Interviewer: The target is a LysR-family regulatory helix-turn-helix protein from Stigmatella, possibly just one domain: MDLSAFTVVAAEGSFTRAAIKLGMSQSALSHAMKALEQRLGVRLLSRTTRSVAATEAGEELLKTLRPAFEGIDAGLAQLGRRSASP

The starting binder is a nanobody, numbered sequentially: QVQLVESGGGLVQPGGSLRLSCAASRSIPPTSLVGWYRQAPGKERESVASHNIFGPPAYADSVKGRFTISRDNAKNTVYLQMNSLKPEDTAVYYCTTMRLSTGEESWGQGTQVTVSS

Folding the sequences together gives this model.
């Protein structure tokens, strides 16, 4: 949840738009991102009153996350084929 | 680029049911964020339902308990089951996907749902 939510926030550049896509309130999403940053000990998002962008650290994390999502997609697709086969 | 085609819309009476289908031209990645939006005449487009594998589906308050989003990965299809339909549900319904690995977003052309007696 938290890492996928971070990825959506970064792609949208907006807590409001990302919250709509994720089906969360804007405040809940903002809190979740602050909690993630606190657990990791690093700021991932640069926030202003009206905008958000990934920090340098956030961009480095995205470089890891994007291939990781590809790997998860591949693994889950393989598992789904097992479930669909008699 | 994934192409999305919605179907299953139509005219129904209040209290009726419809199942919307969203066929994708190729496999939708399992971690993709899938969703349904709707837009009524003269109103802003609103999120109706969304889901990815990292959490439970989310629904707009106005449709909770009546609508269910689901997907069939083998058929590359996303569904919206709509029960207990009301005139307020009248809108064009759009299917969407967002691939998390790229941020790529795709939208269908929409299907009309009309709830009227």
């Amino acid at each position: 949840m938290d890492l996928s939510a971070f990825t959506v926030v970064a792609a949208e550049g907006s807590f409001t738009r990302a919250a709509i896509k994720l089906g969360m309130s804007q405040s809940a999403l903002s809190h979740a991102m602050k909690a993630l940053e606190q657990r990791l000990g690093v700021r991932l998002l640069s926030r202003t009153t009206r905008s958000v962008a990934a920090t340098e650290a956030g961009e480095e994390l995205l470089k890891t996350l994007r291939p990781a999502f590809e790997g998860i997609d591949a693994g889950l697709a393989q598992l789904g084929r097992r479930s669909a086969s008699p | 680029q994934v192409q999305l085609v919605e179907s299953g819309g139509g005219l129904v009476q209040p209290g009726g049911s419809l199942r919307l289908s969203c066929a994708a031209s190729r496999s939708i990645p399992p971690t993709s964020l899938v969703g349904w939006y709707r837009q009524a005449p003269g109103k802003e487009r609103e999120s109706v339902a969304s889901h990815n594998i990292f959490g439970p589906p989310a629904y707009a308050d106005s449709v909770k308990g009546r609508f269910t989003i689901s997907r069939d990965n083998a058929k590359n299809t996303v569904y919206l089951q709509m029960n207990s339909l009301k005139p307020e549900d009248t809108a064009v319904y759009y299917c969407t996907t967002m691939r998390l690995s790229t941020g790529e977003e795709s939208w269908g052309q929409g299907t009309q749902v009309t709830v009227s007696s």

Where does it sit?

Designer: On a mostly helical surface, with greasy target residues such as V8, F69 and I72, acidic E12, E70 and D73, and basic K21 and R66. All structures and binding outcomes here are predictions, with nothing measured. Each design changes the template, meaning the best binder so far.

Interviewer: Take T31K/F54L/S101W. Binder T31 in CDR1 hydrogen-bonds to target D73, F54 in CDR2 rests on S4 and F69, and S101 in CDR3 hydrogen-bonds to E70. Could this boost binding?

Designer: No, predicted binding drops sharply, and the binder finds no reliable placement. Replacing two small hydrogen-bonding side chains and an aromatic ring may disturb too much at once.

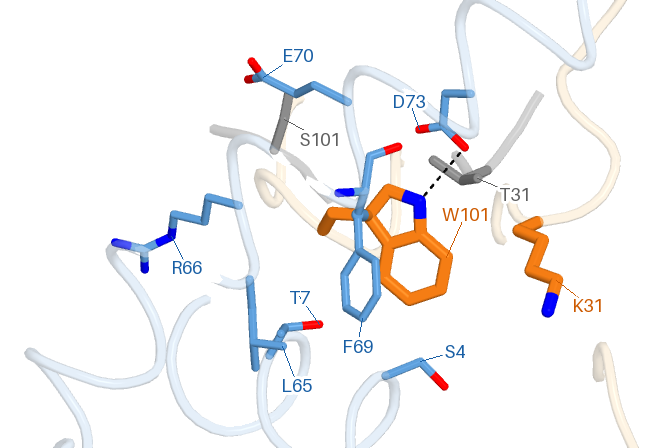
S101W and T31K near target F69, E70 and D73, with old side chains gray, new ones orange and target residues blue. Here and below, any dashes link polar atoms that lie close in one sampled model; some don't hold up in repeat predictions, and the text doesn't count them.

Interviewer: Which way does affinity move with P29L/G55Y/M98R? Binder P29 touches target D73, G55 grazes M1, and M98 lies against V8 and K21.

Designer: Steeply downward in the prediction, with no trustworthy pose. Arginine may be unwelcome between greasy V8 and positive K21, though its effect isn't isolated.

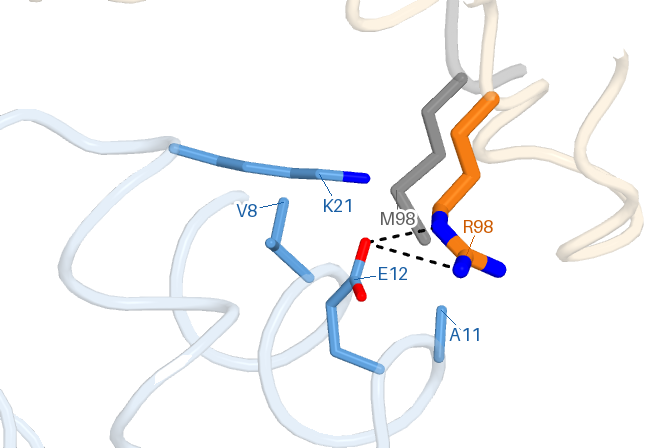
M98R with target V8, A11, E12 and K21.

Interviewer: Is the effect of P29R/L100M positive, negative or null? Binder P29 meets target D73, and L100 meets S4 and F69.

Designer: Positive, as modelled, and this becomes the template. R29 still touches D73, while M100 adds T7 and V8. Flexible methionine plausibly fills that surface better than branched leucine, but either change could contribute.

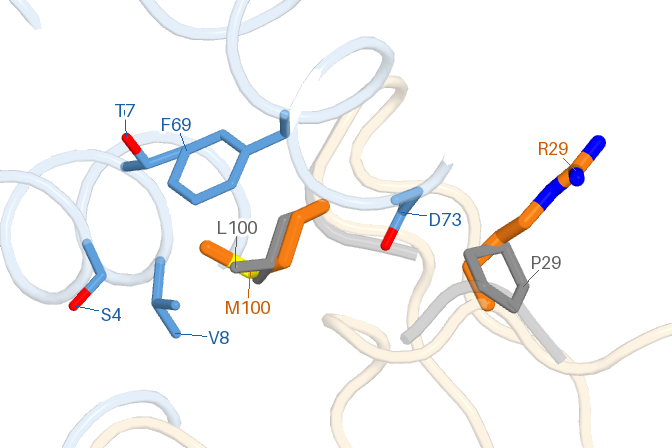
L100M and P29R with target S4, T7, V8, F69 and D73.

Interviewer: How would you categorise L33W/N52T/S101D? Binder L33 touches target V8 and K21, N52 skims K21 and L22, and S101 bonds to E70.

Designer: Strongly affinity-reducing, by prediction. W33 hydrogen-bonds to K21's backbone but loses V8, and T52 has no stable contact. D101 brings negative charge near E70 and D73, a possible repulsion, and binder R99 loses its salt bridge to E70.

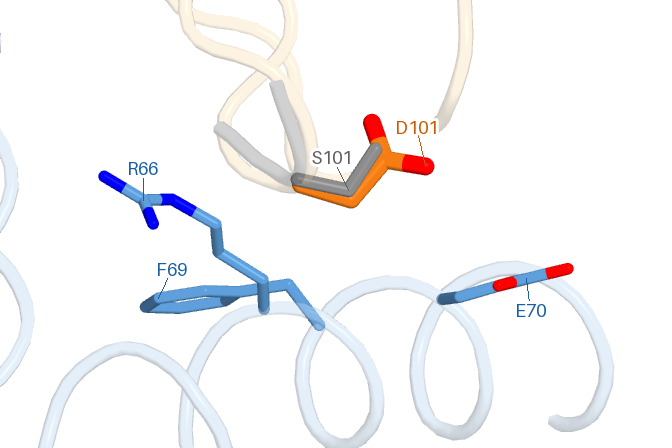
S101D with target R66, F69 and E70.

Interviewer: What happens with R29Y/S101K, where the old residues contact target D73 and E70 respectively?

Designer: Computed binding gets much weaker. Y29 keeps D73, and K101 forms a salt bridge with E70, but binder R99 loses its own. The new charge pair may merely replace an existing one.

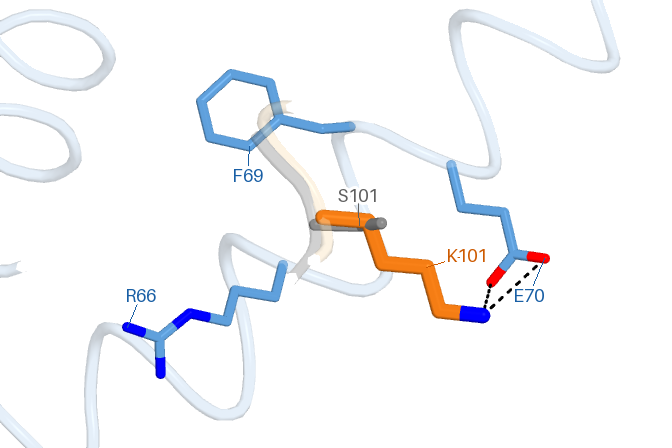
S101K with target R66, F69 and E70.

Interviewer: Could L33I/S101T boost binding? Binder L33 still sits against target V8 and K21, and S101 against E70.

Designer: No, predicted binding stays about level, so the template stands. I33 keeps both partners, while T101 retains the hydrogen bond to E70 and adds R66. These similar side chains seem to do similar jobs.

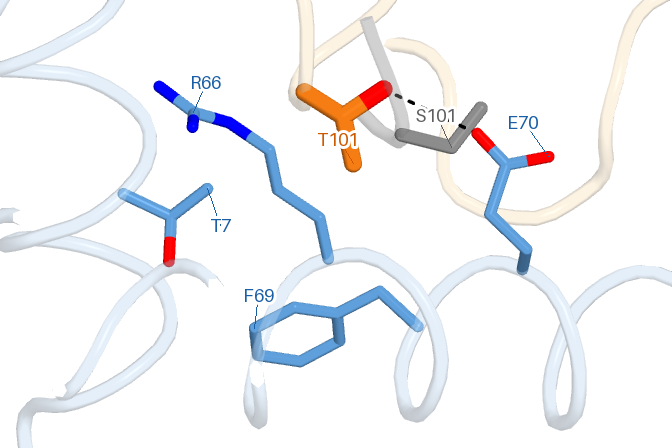
S101T with target T7, R66, F69 and E70.

Interviewer: Which direction for R29L/M98R/M100L? Binder R29 touches target D73, M98 covers V8, A11 and K21, and M100 spans S4, T7, V8 and F69.

Designer: Far downward, the prediction says, without a credible pose. Again arginine enters a largely greasy spot, but L29 also recurs and M100 is undone, so the cause stays open.

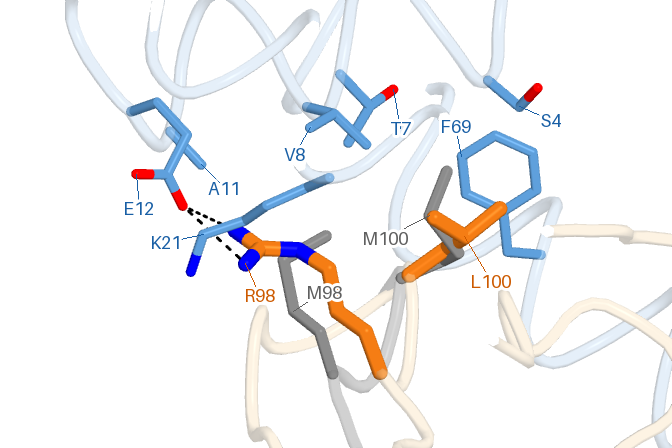
M100L and M98R with target T7, V8, A11, K21 and F69.

Interviewer: What is the effect of P30L/A58V? Binder P30 leans on target D73 and L76, and A58 on G23.

Designer: Strongly negative in the model, which cannot place the binder with confidence. Proline may hold CDR1 in shape, or valine may crowd the target's loop.

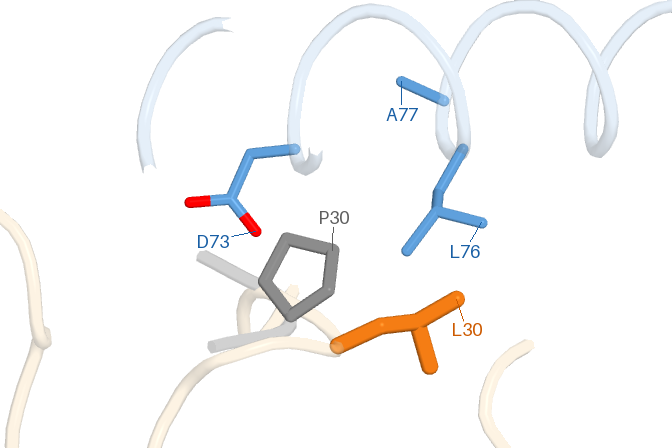
P30L with target D73, L76 and A77.

Interviewer: Categorise S50N/G103R. In CDR2, S50 touches target K21 and bonds to I20's backbone. In CDR3, G103 only brushes A11.

Designer: Predicted to be affinity-enhancing, and both changes carry forward. N50 stays against K21, while R103 reaches T7, A11 and L62. Arginine's long hydrocarbon stem probably covers surface that glycine leaves bare, though N50 may help too.

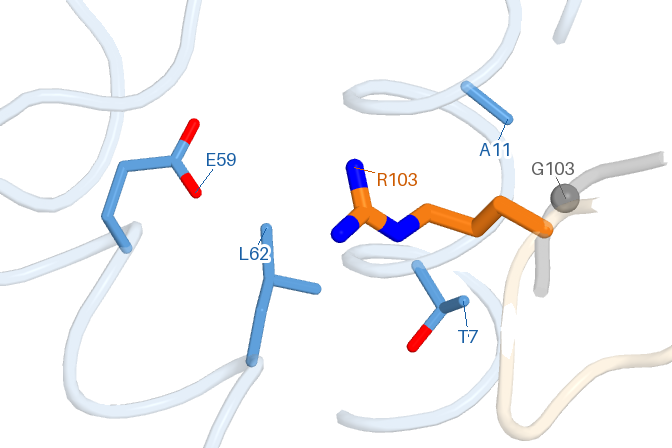
G103R with target T7, A11, E59 and L62.

Interviewer: What happens if we go with P30S/N50S? Binder P30 contacts target D73 and L76, and N50 contacts K21.

Designer: Modelled binding weakens. S30 keeps L76 and hydrogen-bonds to D73 through the backbone, and S50 bonds to K21's backbone. Those bonds may not repay losing proline's rigidity or asparagine's fit.

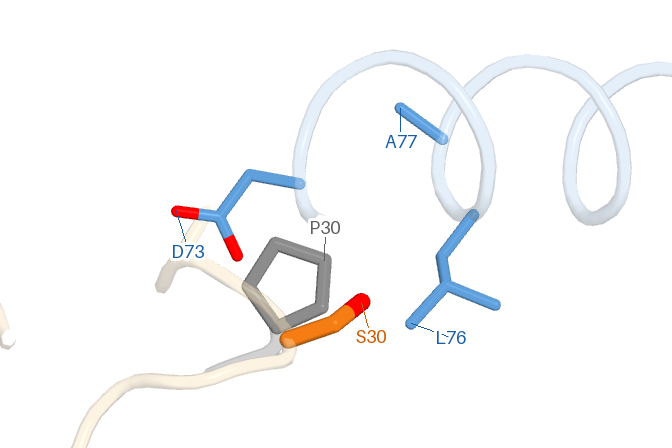
P30S with target D73, L76 and A77.

Interviewer: Could N50L/S101T boost binding? Binder N50 lies on target K21, and S101 now lies on R66 and E70.

Designer: No, binding is expected to fall. The pose shifts, with L50 scarcely reaching K21 and T101 moving to T7 and F69. Binder R29 gains salt bridges to E70 and D73, to no net benefit. Since T101 is tolerated in an earlier design, I suspect leucine.

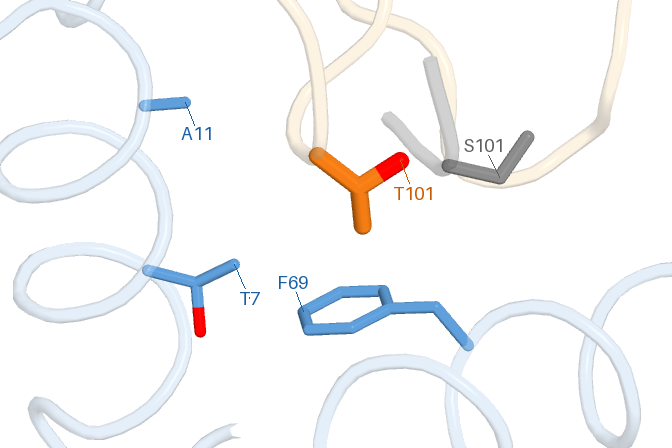
S101T with target T7, A11 and F69, the old binder overlaid on the new pose.

Interviewer: Which way with T31I/L33N? Binder T31 touches target I72 and bonds to D73 through both side chain and backbone, while L33 meets K21.

Designer: Sharply downward, as computed. I31 adds F69 and keeps the backbone bond, and N33 still meets K21. But isoleucine has no hydroxyl for D73, a plausible cost alongside making position 33 polar.

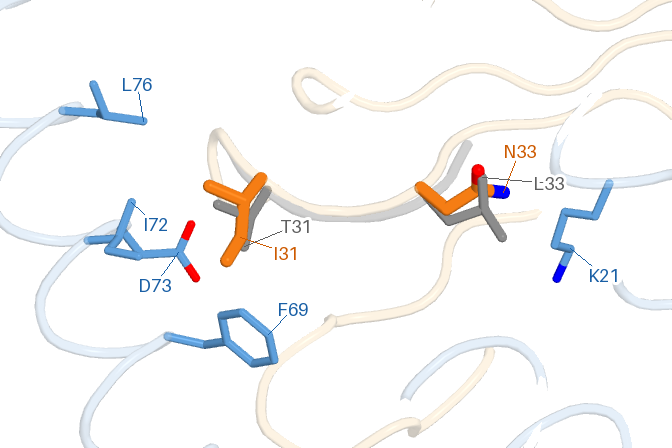
T31I and L33N with target K21, F69, I72 and D73.

Interviewer: Positive, negative or null for R29H/P30N/S101K? Binder R29 and P30 share target D73, P30 also touches L76, and S101 meets R66 and E70.

Designer: Heavily negative by prediction, with no dependable pose. Losing P30 and introducing K101 each echo earlier setbacks, but I can't separate them from H29.

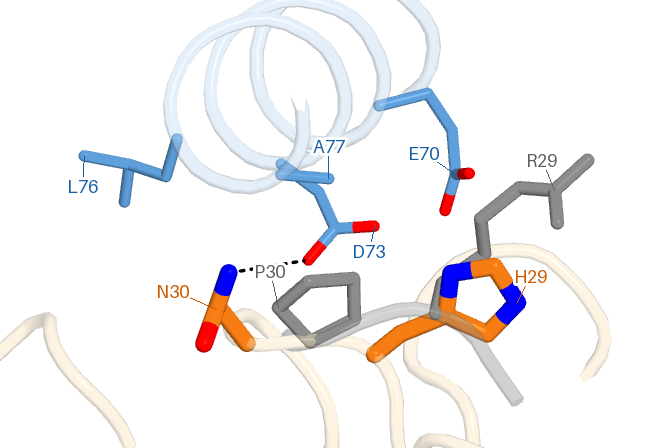
P30N and R29H with target E70, D73, L76 and A77.

Interviewer: Categorise N50S/M98Q/M100L. Binder N50 touches target K21, M98 touches A11, and M100 spans S4, T7, V8 and F69.

Designer: Markedly affinity-reducing in the model. S50 bonds to L22's backbone and Q98 to K21, but L100 gives up T7 and V8, and binder R103 loses T7 and L62. Close packing seems worth more here than added hydrogen bonds.

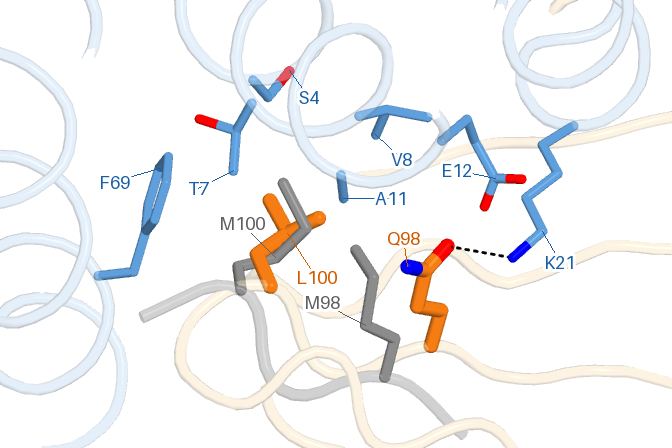
M100L and M98Q with target T7, V8, A11, K21 and F69.

Interviewer: What happens with N50E/M98L/M100Y, starting from those same contacts?

Designer: Predicted binding gets far weaker, and no convincing pose emerges. Tyrosine may be too bulky between target V8 and F69, or glutamate may fit poorly, but there are no contacts to judge by.

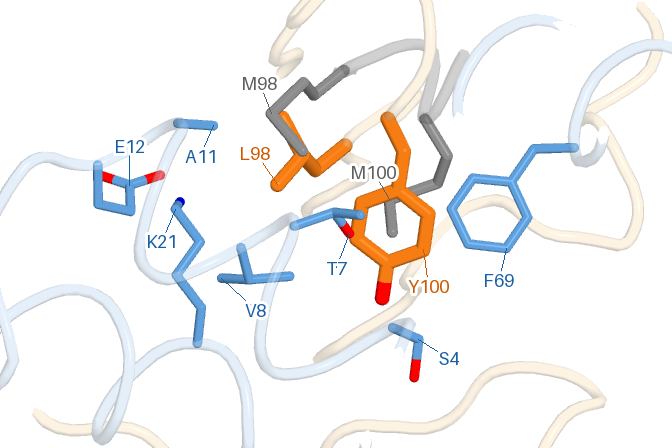
M100Y and M98L with target S4, V8, A11, K21 and F69.

Interviewer: Could L33I/N52S/M98L boost binding? Binder L33 touches target K21, N52 has no lasting contact, and M98 touches A11.

Designer: Yes, predicted binding improves, making this the template. L98 contacts V8, A11 and K21, and the binder's framework Y37 now hydrogen-bonds to K21. I33 only grazes the target and S52 stays clear, so leucine's fit is the likeliest explanation, though unproven.

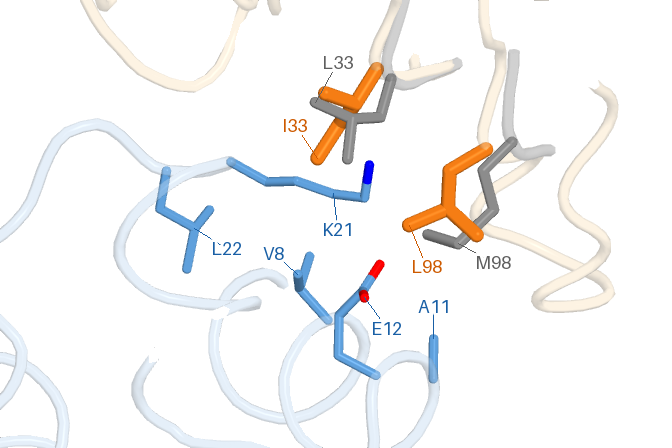
M98L and L33I with target V8, A11, K21 and L22.

Interviewer: Which direction with T96V/L98H? In CDR3, T96 just skims target K21, and L98 nestles against V8, A11 and K21.

Designer: A long way downward, as predicted. V96 has no regular contact, H98 keeps only K21, and binder Y37 loses its hydrogen bond. A polar ring probably suits V8 and A11 poorly.

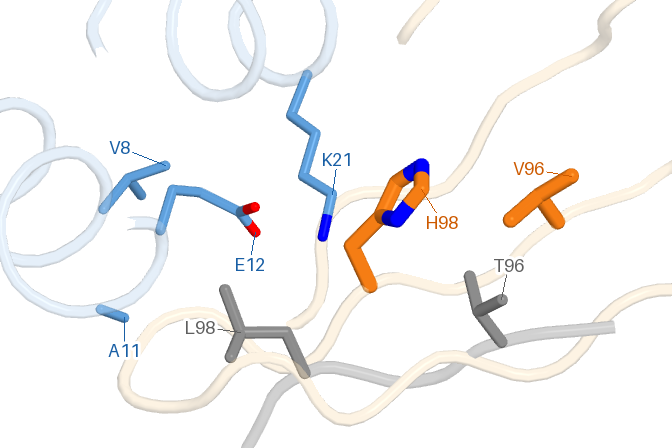
L98H and T96V with target V8, A11, E12 and K21.

Interviewer: And the effect of R99K/R103K? Binder R99 now hardly reaches target E70, while R103 lies along T7, A11 and L62.

Designer: Strongly negative in the prediction. K99 makes no consistent contact, and K103 trades T7 for A10. Charge is preserved, so arginine's shape may matter, but these small contact differences don't explain so large a drop.

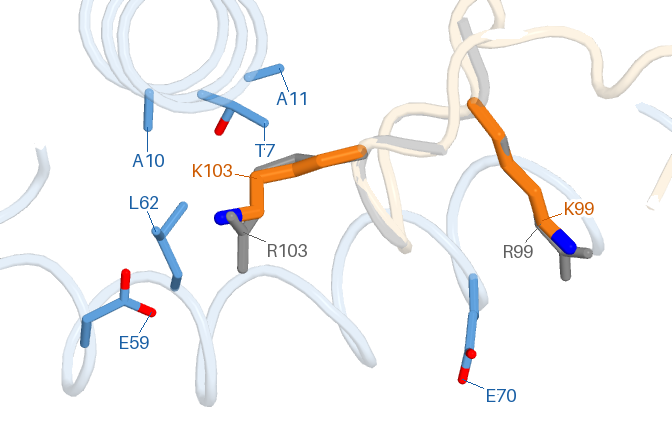
R99K and R103K with target T7, A10, A11, L62 and E70.

Interviewer: Which design comes out best overall?

Designer: The one carrying P29R/L33I/S50N/N52S/M98L/L100M/G103R, predicted to bind far better than the start, with a confidently modelled interface: QVQLVESGGGLVQPGGSLRLSCAASRSIRPTSIVGWYRQAPGKERESVANHSIFGPPAYADSVKGRFTISRDNAKNTVYLQMNSLKPEDTAVYYCTTLRMSTREESWGQGTQVTVSS

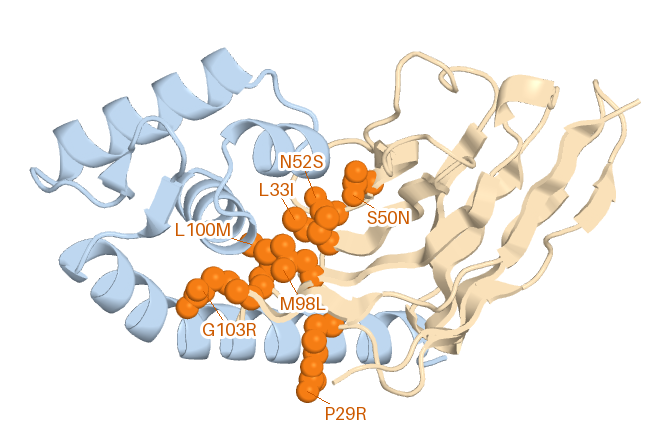
The whole final complex, target pale blue and binder pale orange, with side chains that differ from the start as orange spheres.

Interviewer: So what does this target want?

Designer: The predictions favor a CDR3 that covers the target's helices closely: leucine at 98 against V8, A11 and K21, methionine at 100 across S4, T7, V8 and F69, and arginine at 103 reaching L62. Position 101 suits a small hydroxyl side chain beside R66 and E70.

In CDR1, they favor R29, rigid P30 and hydrogen-bonding T31 around target D73. Binder F54 adds an aromatic ring against F69, while Y37, N50 and E105 surround target K21.

They disfavor polar or charged residues at 98, bulk or charge at 101, replacing P30, T31 or M100, and swapping both R99 and R103 for lysine. Because the changes come in groups, each preference is an inference. Across these models, an extra salt bridge or hydrogen bond often fails to make up for lost fit.